The target, a bacterial methylated-DNA--protein-cysteine methyltransferase: MRVVGDSERVDRVDLPKSAGCRPDPSWKEARGKPPAALGEARRQLTEYFAGSRRAFDLPLAAGGTPFQQRVWDALRRIPYGETISYGELARRIGKPTASRAVGAANGRNPIAIVVPCHRVIGADGTLIGYGGGLPVKEALLALERRAAQR

The starting design, a 91-residue minibinder: RYYLSLDDDPSFALFLLYILLAPAAGDDSPRRASVEFRRRPDRKRASVTVRFADGGSSIRVNFDDDGSNFERLARILRRADRVVSVTVDDR

Folding the sequences together gives this model.
């Protein structure tokens, strides 16, 4: 798992190993003292995995189309430990007939966990899909449900 | 543009164990596993090895052992329905 960006912003969070998940050759591995935004992202993700952080306060710079950015902004408003349907997400962005396009934009989220695309599920409770794989999606939801009961 | 790995983070090691113990995509059968901890307190290092009941698969994760990480991992594993045993080897 890695965070990508610079001293000012986080622009990616990549989930652990799936085929083809290698760093871009133009990226430099932070050694020693990390860029400030990446060091802060690591700290907050550590707290999230420990179950002590429910919300992120990070400067984000996700590239994407205006439609994708609208979807990702709506994802950030889904509360910790809660889920919504793809249809509800489409309604929240003012495009109630666009559930398929919303699902595609959800799957293109570059900032995993911090932008909580894992909190969107099928209307019948099925997970449907996830860029990091369904086992990762289930684990994130289980972590959040467990911490939310405390 | 920089990147920063979290692979050695103790809280991320816990998350990896959640993933390893979750059902495989499209598989409705829960995987049963035994978990072995190896601790090197003098080196401040530990590893966890997960052996699945199918007999063919094992996964090993290495992490920094500051004492609290081990207790947190053991607590989570005791609550996992699919963990059949937890053993500790601190040699």
């Amino acid at each position: 798992m890695r965070v990508v960006g610079d001293s000012e912003r986080v622009d990616r969070v990549d989930l652990p190993k799936s085929a083809g998940c290698r760093p871009d050759p133009s990226w430099k591995e932070a050694r020693g003292k990390p860029p400030a935004a990446l060091g802060e992202a690591r700290r907050q993700l550590t707290e999230y995995f420990a179950g002590s952080r429910r919300a992120f306060d990070l400067p984000l710079a996700a590239g994407g189309t205006p439609f994708q950015q609208r979807v990702w902004d709506a994802l950030r408003r889904i509360p910790y430990g809660e889920t919504i349907s793809y249809g509800e997400l489409a309604r929240r962005i003012g495009k109630p007939t666009a559930s398929r396009a919303v699902g595609a934009a959800n799957g293109r989220n570059p900032i995993a966990i911090v932008v909580p695309c894992h909190r969107v599920i099928g209307a019948d409770g099925t997970l449907i899909g996830y860029g990091g794989g369904l086992p990762v999606k289930e684990a994130l939801l289980a972590l959040e449900r467990r911490a939310a009961q405390r | 543009r920089y990147y920063l790995s979290l692979d050695d983070d103790p809280s991320f090691a816990l998350f990896l164990l959640y993933i390893l113990l979750a059902p495989a995509a499209g598989d409705d059968s829960p995987r049963r596993a035994s978990v072995e901890f190896r601790r090197r307190p003098d080196r401040k290092r530990a590893s966890v090895t997960v052996r699945f009941a199918d007999g063919g698969s094992s996964i090993r994760v290495n992490f920094d052992d500051d004492g609290s990480n081990f207790e947190r991992l053991a607590r989570i594993l005791r609550r996992a329905d699919r963990v059949v045993s937890v053993t500790v080897d601190d040699r």

The site on the target included the N-terminal residues M1 to G5, loops around P16 and W27, and helical stretches spanning L38 to A50 and L134 to Q149. All structures and gains or losses in binding were computed, and none was checked by experiment.

Each trial made changes to the binder and was compared with the reference, the best design up to that point. The first reference was the starting design, which could not be placed reliably on the target.

## Trial 1: positions 19 and 70

With I19->A in the first helix and F70->S in the second, the modelled interaction got stronger. The binder now had a defined position, with A19 grazing target P135 and A139 and S70 making no lasting contact. A smaller residue at 19 may have let the helix approach the target, but the changes were not tested separately. This design became the reference.

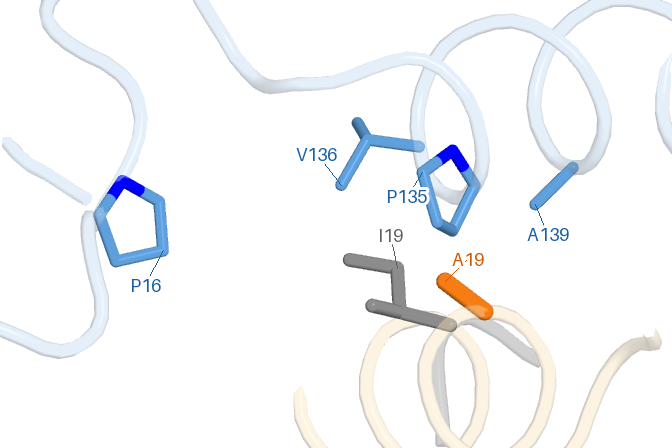
I19->A near target P16, P135, V136 and A139, with the old side chain gray, the new one orange and target residues blue. The close-ups each come from a single predicted structure, whose polar contacts are dashed; the text counts only contacts that most of the models share.

## Trial 2: positions 15 and 16

F15->L and L16->F, neighbors in the first helix, gave a large predicted gain. F15 had rested against target F49, V136, A139 and L140, whereas L15 touched A50. L16 had only brushed target P16, but F16 nestled against M1, P16 and F49.

The binder shifted as well. Its F12 left target P16 for L45 and T46, its D9 lost a hydrogen bond to T46, and its D8 came near the like-charged target E29. Moving the aromatic ring along the helix probably gave a better fit to this hydrophobic patch. Both changes were carried into the new reference.

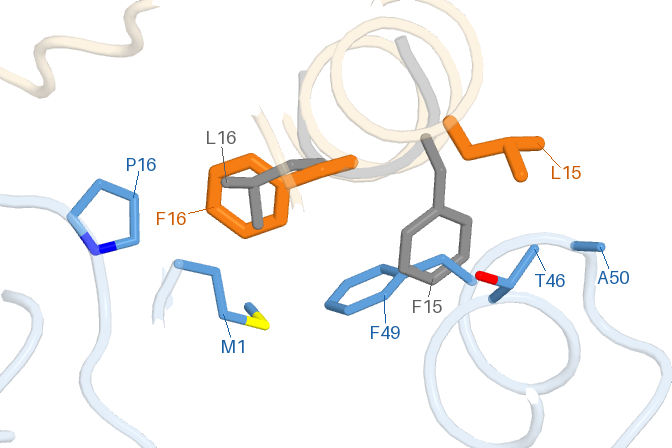
F15->L and L16->F with target M1, P16, T46, F49 and A50, the old binder overlaid on the new pose.

## Trial 3: positions 6 and 7

The loop changes L6->F and D7->Y were computed to be strongly unfavorable. F6 kept leucine's contacts with target M1, V3, R42 and L45. Y7 still hydrogen-bonded to the target's M1 backbone and added packing against M1 and P16. Elsewhere, binder A25 reached target R145, while binder F12 lost L45. The larger rings may have crowded the patch used by the first helix, though the contacts did not clearly explain so large a loss.

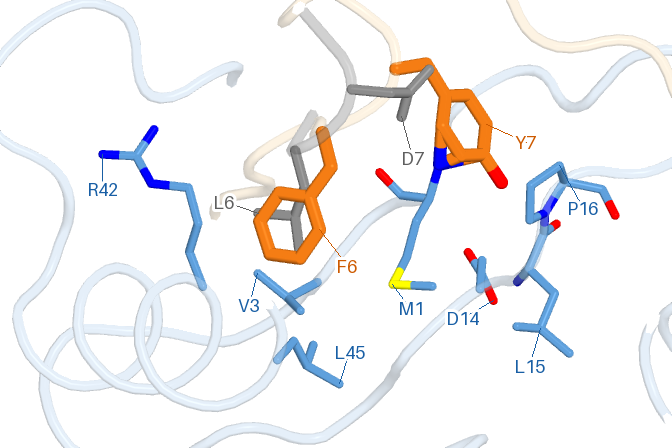
L6->F and D7->Y among target M1, V3, P16, R42 and L45.

## Trial 4: positions 3 and 27

Y3->R and D27->E left predicted affinity about level, so the reference stayed. In the first strand, R3 gave up tyrosine's packing against target P23 and K28, but gained a salt bridge to E29 and a hydrogen bond to the W27 backbone. Its backbone bonds to target K28 and A30 survived, which may have mattered more than the side chain. Binder loop position 27 had no steady contact with either residue.

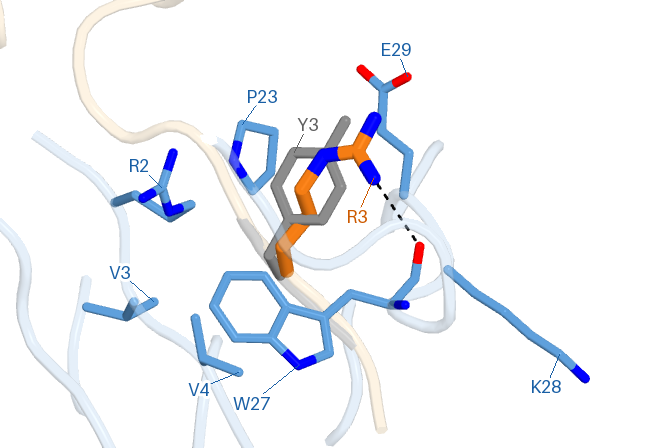
Y3->R beside target R2, P23, W27, K28 and E29.

## Trial 5: positions 1 and 60

Modelled binding hardly moved with R1->I and R60->F. At the binder's N-terminus, I1 lost the salt bridge to target D11 but also escaped the like charge of R12, possibly an even trade. It packed against target G5 and W27 and kept the backbone bond to K28. In the fourth strand, F60 made the same backbone bond to target K17 as R60 had, an interaction that needs no particular side chain.

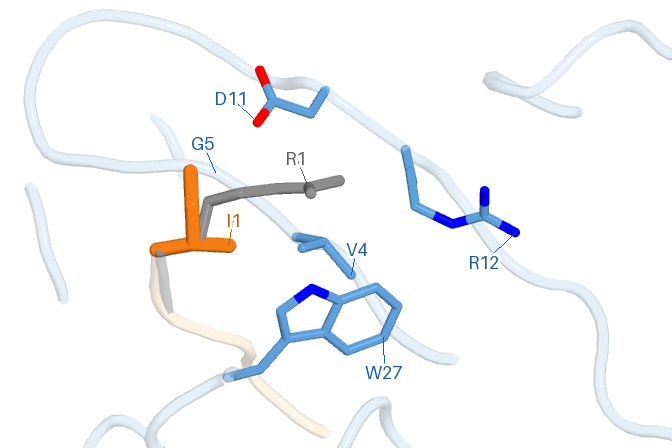
R1->I near target G5, D11, R12 and W27.

## Trial 6: positions 16 and 19

Predicted affinity fell sharply with F16->L and A19->L. In the reference, F16 lay against target M1, P16 and F49, and A19 also touched F49. The variant could not be placed reliably. Leucine might have been too small at 16, too large at 19, or both.

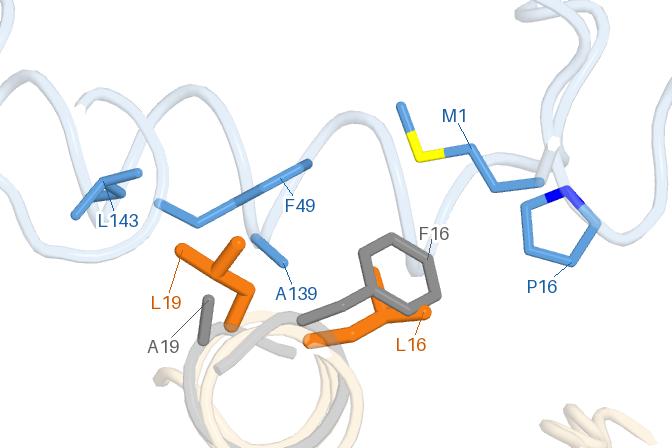
F16->L and A19->L with target M1, P16, F49, A139 and L143.

## Trial 7: positions 27 and 74

D27->E and A74->I were computed to be roughly neutral. The longer E27 came near the like-charged target E138 without evident cost, and position 74 in the second helix stayed out of the interface. Binder L20 traded target A139 for P135, exchanging one nonpolar neighbor for another.

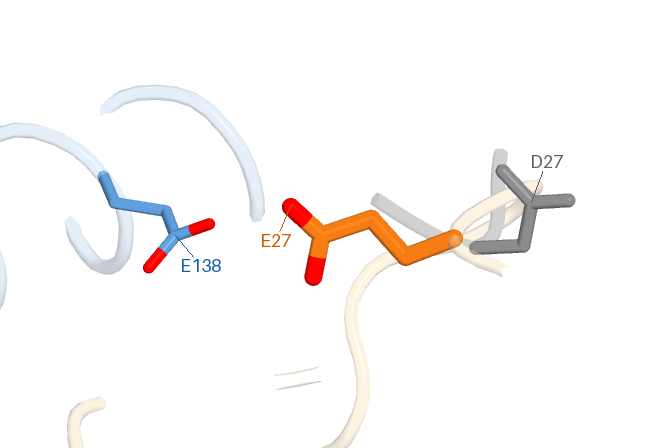
D27->E near target E138.

## Trial 8: positions 3 and 42

Pairing Y3->R with D42->R brought no clear predicted gain or loss. R3 again formed a salt bridge to target E29 and kept the backbone bonds, this time retaining contact with P23. Binder loop position 42 had no steady contact before or after, which probably explained why reversing its charge was tolerated.

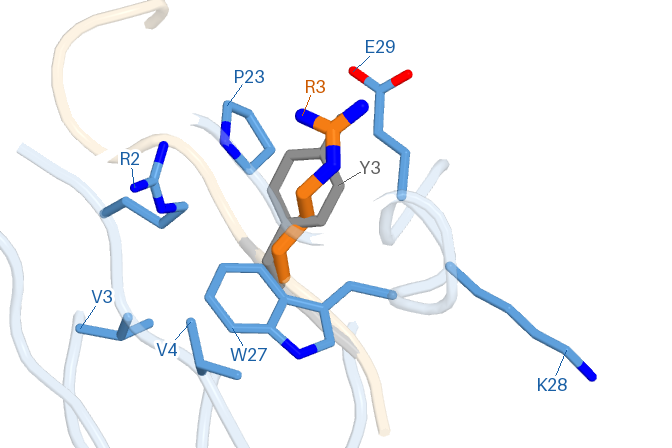
Y3->R alongside target R2, P23, W27, K28 and E29.

## Trial 9: positions 16 and 19

The modelled interaction got much weaker with F16->I and A19->Y. Both original residues had touched target F49, and the variant had no dependable pose. Branched isoleucine lacks phenylalanine's flat face, and tyrosine needs far more room than alanine, so moving the ring to 19 apparently could not make up for removing it from 16.

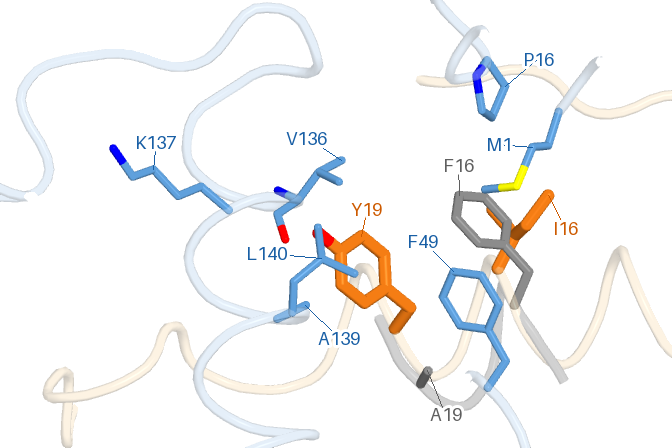
F16->I and A19->Y overlaid on the earlier design's pose, near target M1, P16, F49, V136 and A139.

## Trial 10: positions 23 and 59

P23->E and I59->Q produced a large predicted loss. The backbone of binder loop residue P23 had hydrogen-bonded to target R146, but E23 held no contact. In the fourth strand, I59 had packed against target P16 and V136, whereas Q59 merely skimmed K17. The binder shifted, its L4 losing packing with target V3 and its L6 with L45. Either a looser loop or a polar group at a hydrophobic contact could have been responsible.

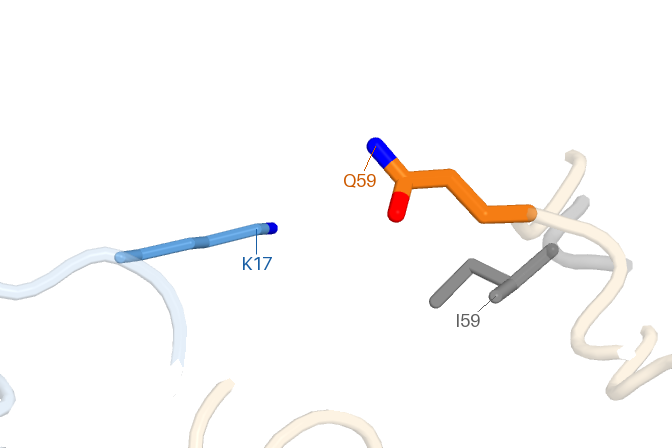
I59->Q near target K17, the old binder overlaid on the new pose.

## Trial 11: positions 16 and 59

F16->L with I59->K was predicted to diminish binding greatly. No reliable pose remained. F16 and I59 had both packed against target P16, so shrinking one and charging the other plausibly undermined the same nonpolar cluster.

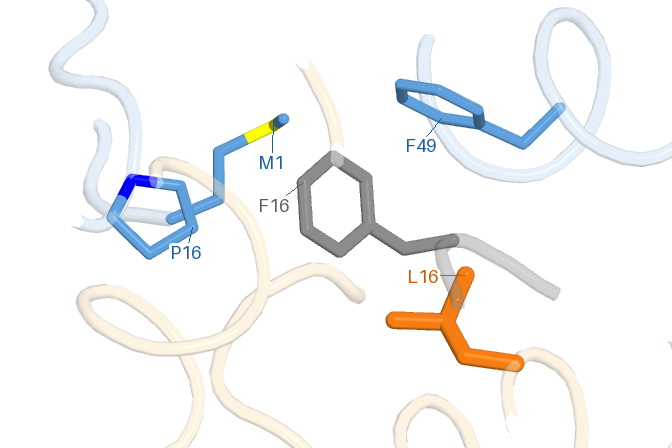
F16->L overlaid on the earlier design's pose, with target M1, P16 and F49.

## Trial 12: positions 16 and 23

Combining F16->L with P23->N made predicted affinity fall steeply. The changes affected the ring that met target M1, P16 and F49 and the proline whose backbone bonded to R146. The variant had no trustworthy placement, so their separate effects could not be traced.

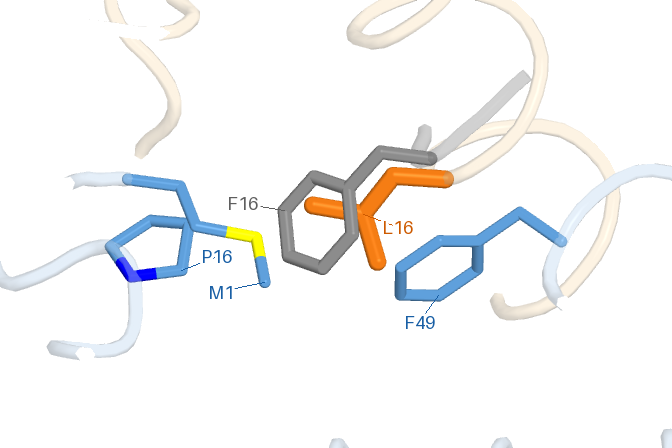
F16->L beside target M1, P16 and F49.

## Trial 13: positions 1 and 7

R1->K and D7->Y were computed to be highly unfavorable. K1 preserved the salt bridge to target D11 and the backbone bond to K28, while Y7 again added packing against M1 and P16. These contacts offered no explanation. Since position 1 had tolerated isoleucine and D7->Y also appeared in trial 3, the tyrosine was the likelier cause.

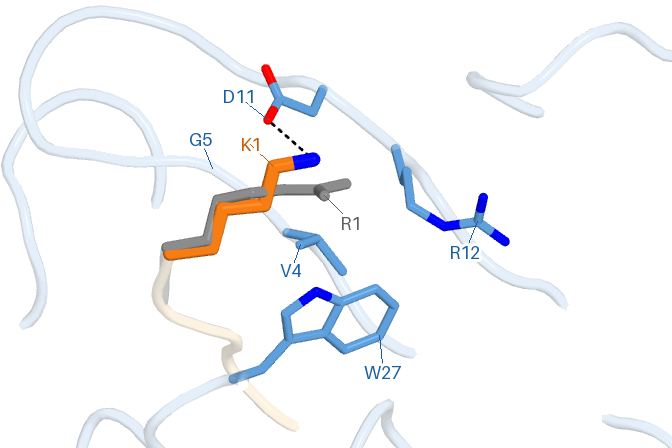
R1->K near target V4, G5, D11, R12 and W27.

## Trial 14: positions 16 and 82

A large predicted loss followed F16->L and R82->S. L16 kept none of phenylalanine's contacts, and binder R1 lost its packing against target D11. Loop residue R82 had only grazed target P135 and E138, and S82 made no steady contact. Because so little was given up at 82, the missing ring was the more probable cause.

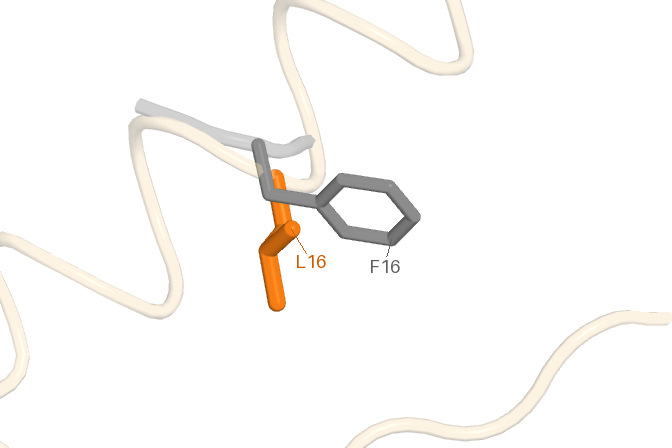
F16->L with the old binder overlaid on the new pose and no target residue close enough to draw.

## Trial 15: positions 3 and 30

With Y3->W and P30->N, the modelled interaction stayed about as strong. W3 reproduced tyrosine's packing against target R2, P23, W27, K28 and E29 along with its backbone bonds, so the extra bulk seemed to add little. Binder loop position 30 remained out of steady contact.

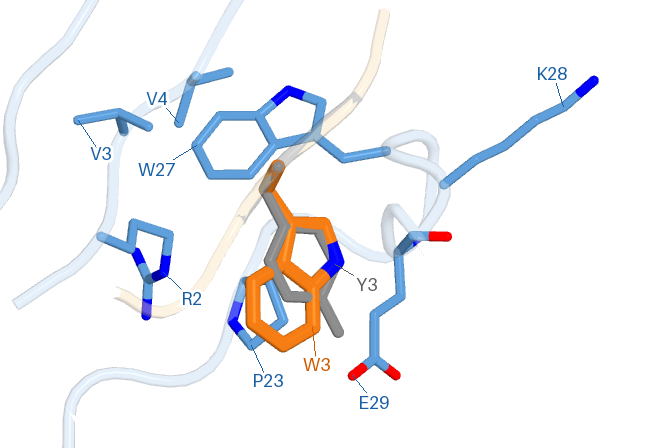
Y3->W among target R2, P23, W27, K28 and E29.

## What the target wanted

The best design came from trial 2 and carried I19->A, F70->S, F15->L and L16->F. Its interface was modelled with confidence, and its predicted binding far exceeded that of the start.

Its sequence: RYYLSLDDDPSFALLFLYALLAPAAGDDSPRRASVEFRRRPDRKRASVTVRFADGGSSIRVNFDDDGSNSERLARILRRADRVVSVTVDDR

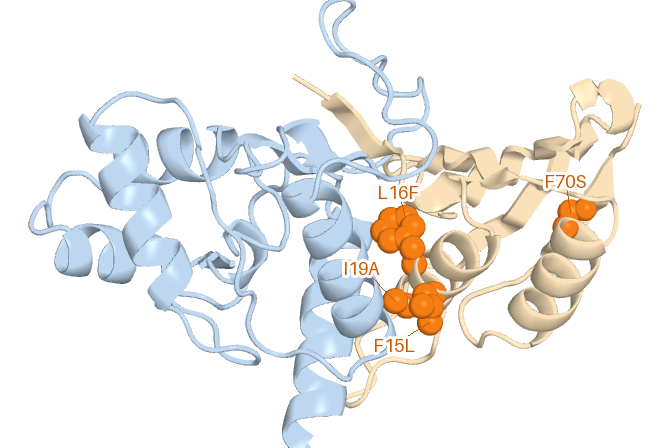
The final complex, with the target pale blue, the binder pale orange and side chains that differ from the start as orange spheres.

The predictions favored a hydrophobic first helix, with binder F12, L15, F16 and A19 covering target M1, P16, L45, T46, F49 and A50, and binder L20 against V136 and A139. The best-supported preference was phenylalanine at 16, as every variant that replaced it fared much worse, although always with a second change. Small alanine at 19, nonpolar isoleucine at 59 and proline at 23 also appeared worth keeping.

Backbone hydrogen bonds tied the binder's first residues to target M1, V3, G5, K28 and A30, and binder S58 and R60 to target S18 and K17. Binder positions 1, 3 and 60 tolerated quite different side chains while those bonds held.

The predictions argued against aliphatic replacements for F16, bulk at 19, polar or charged residues at 59, and tyrosine in place of D7, even where that tyrosine added contacts.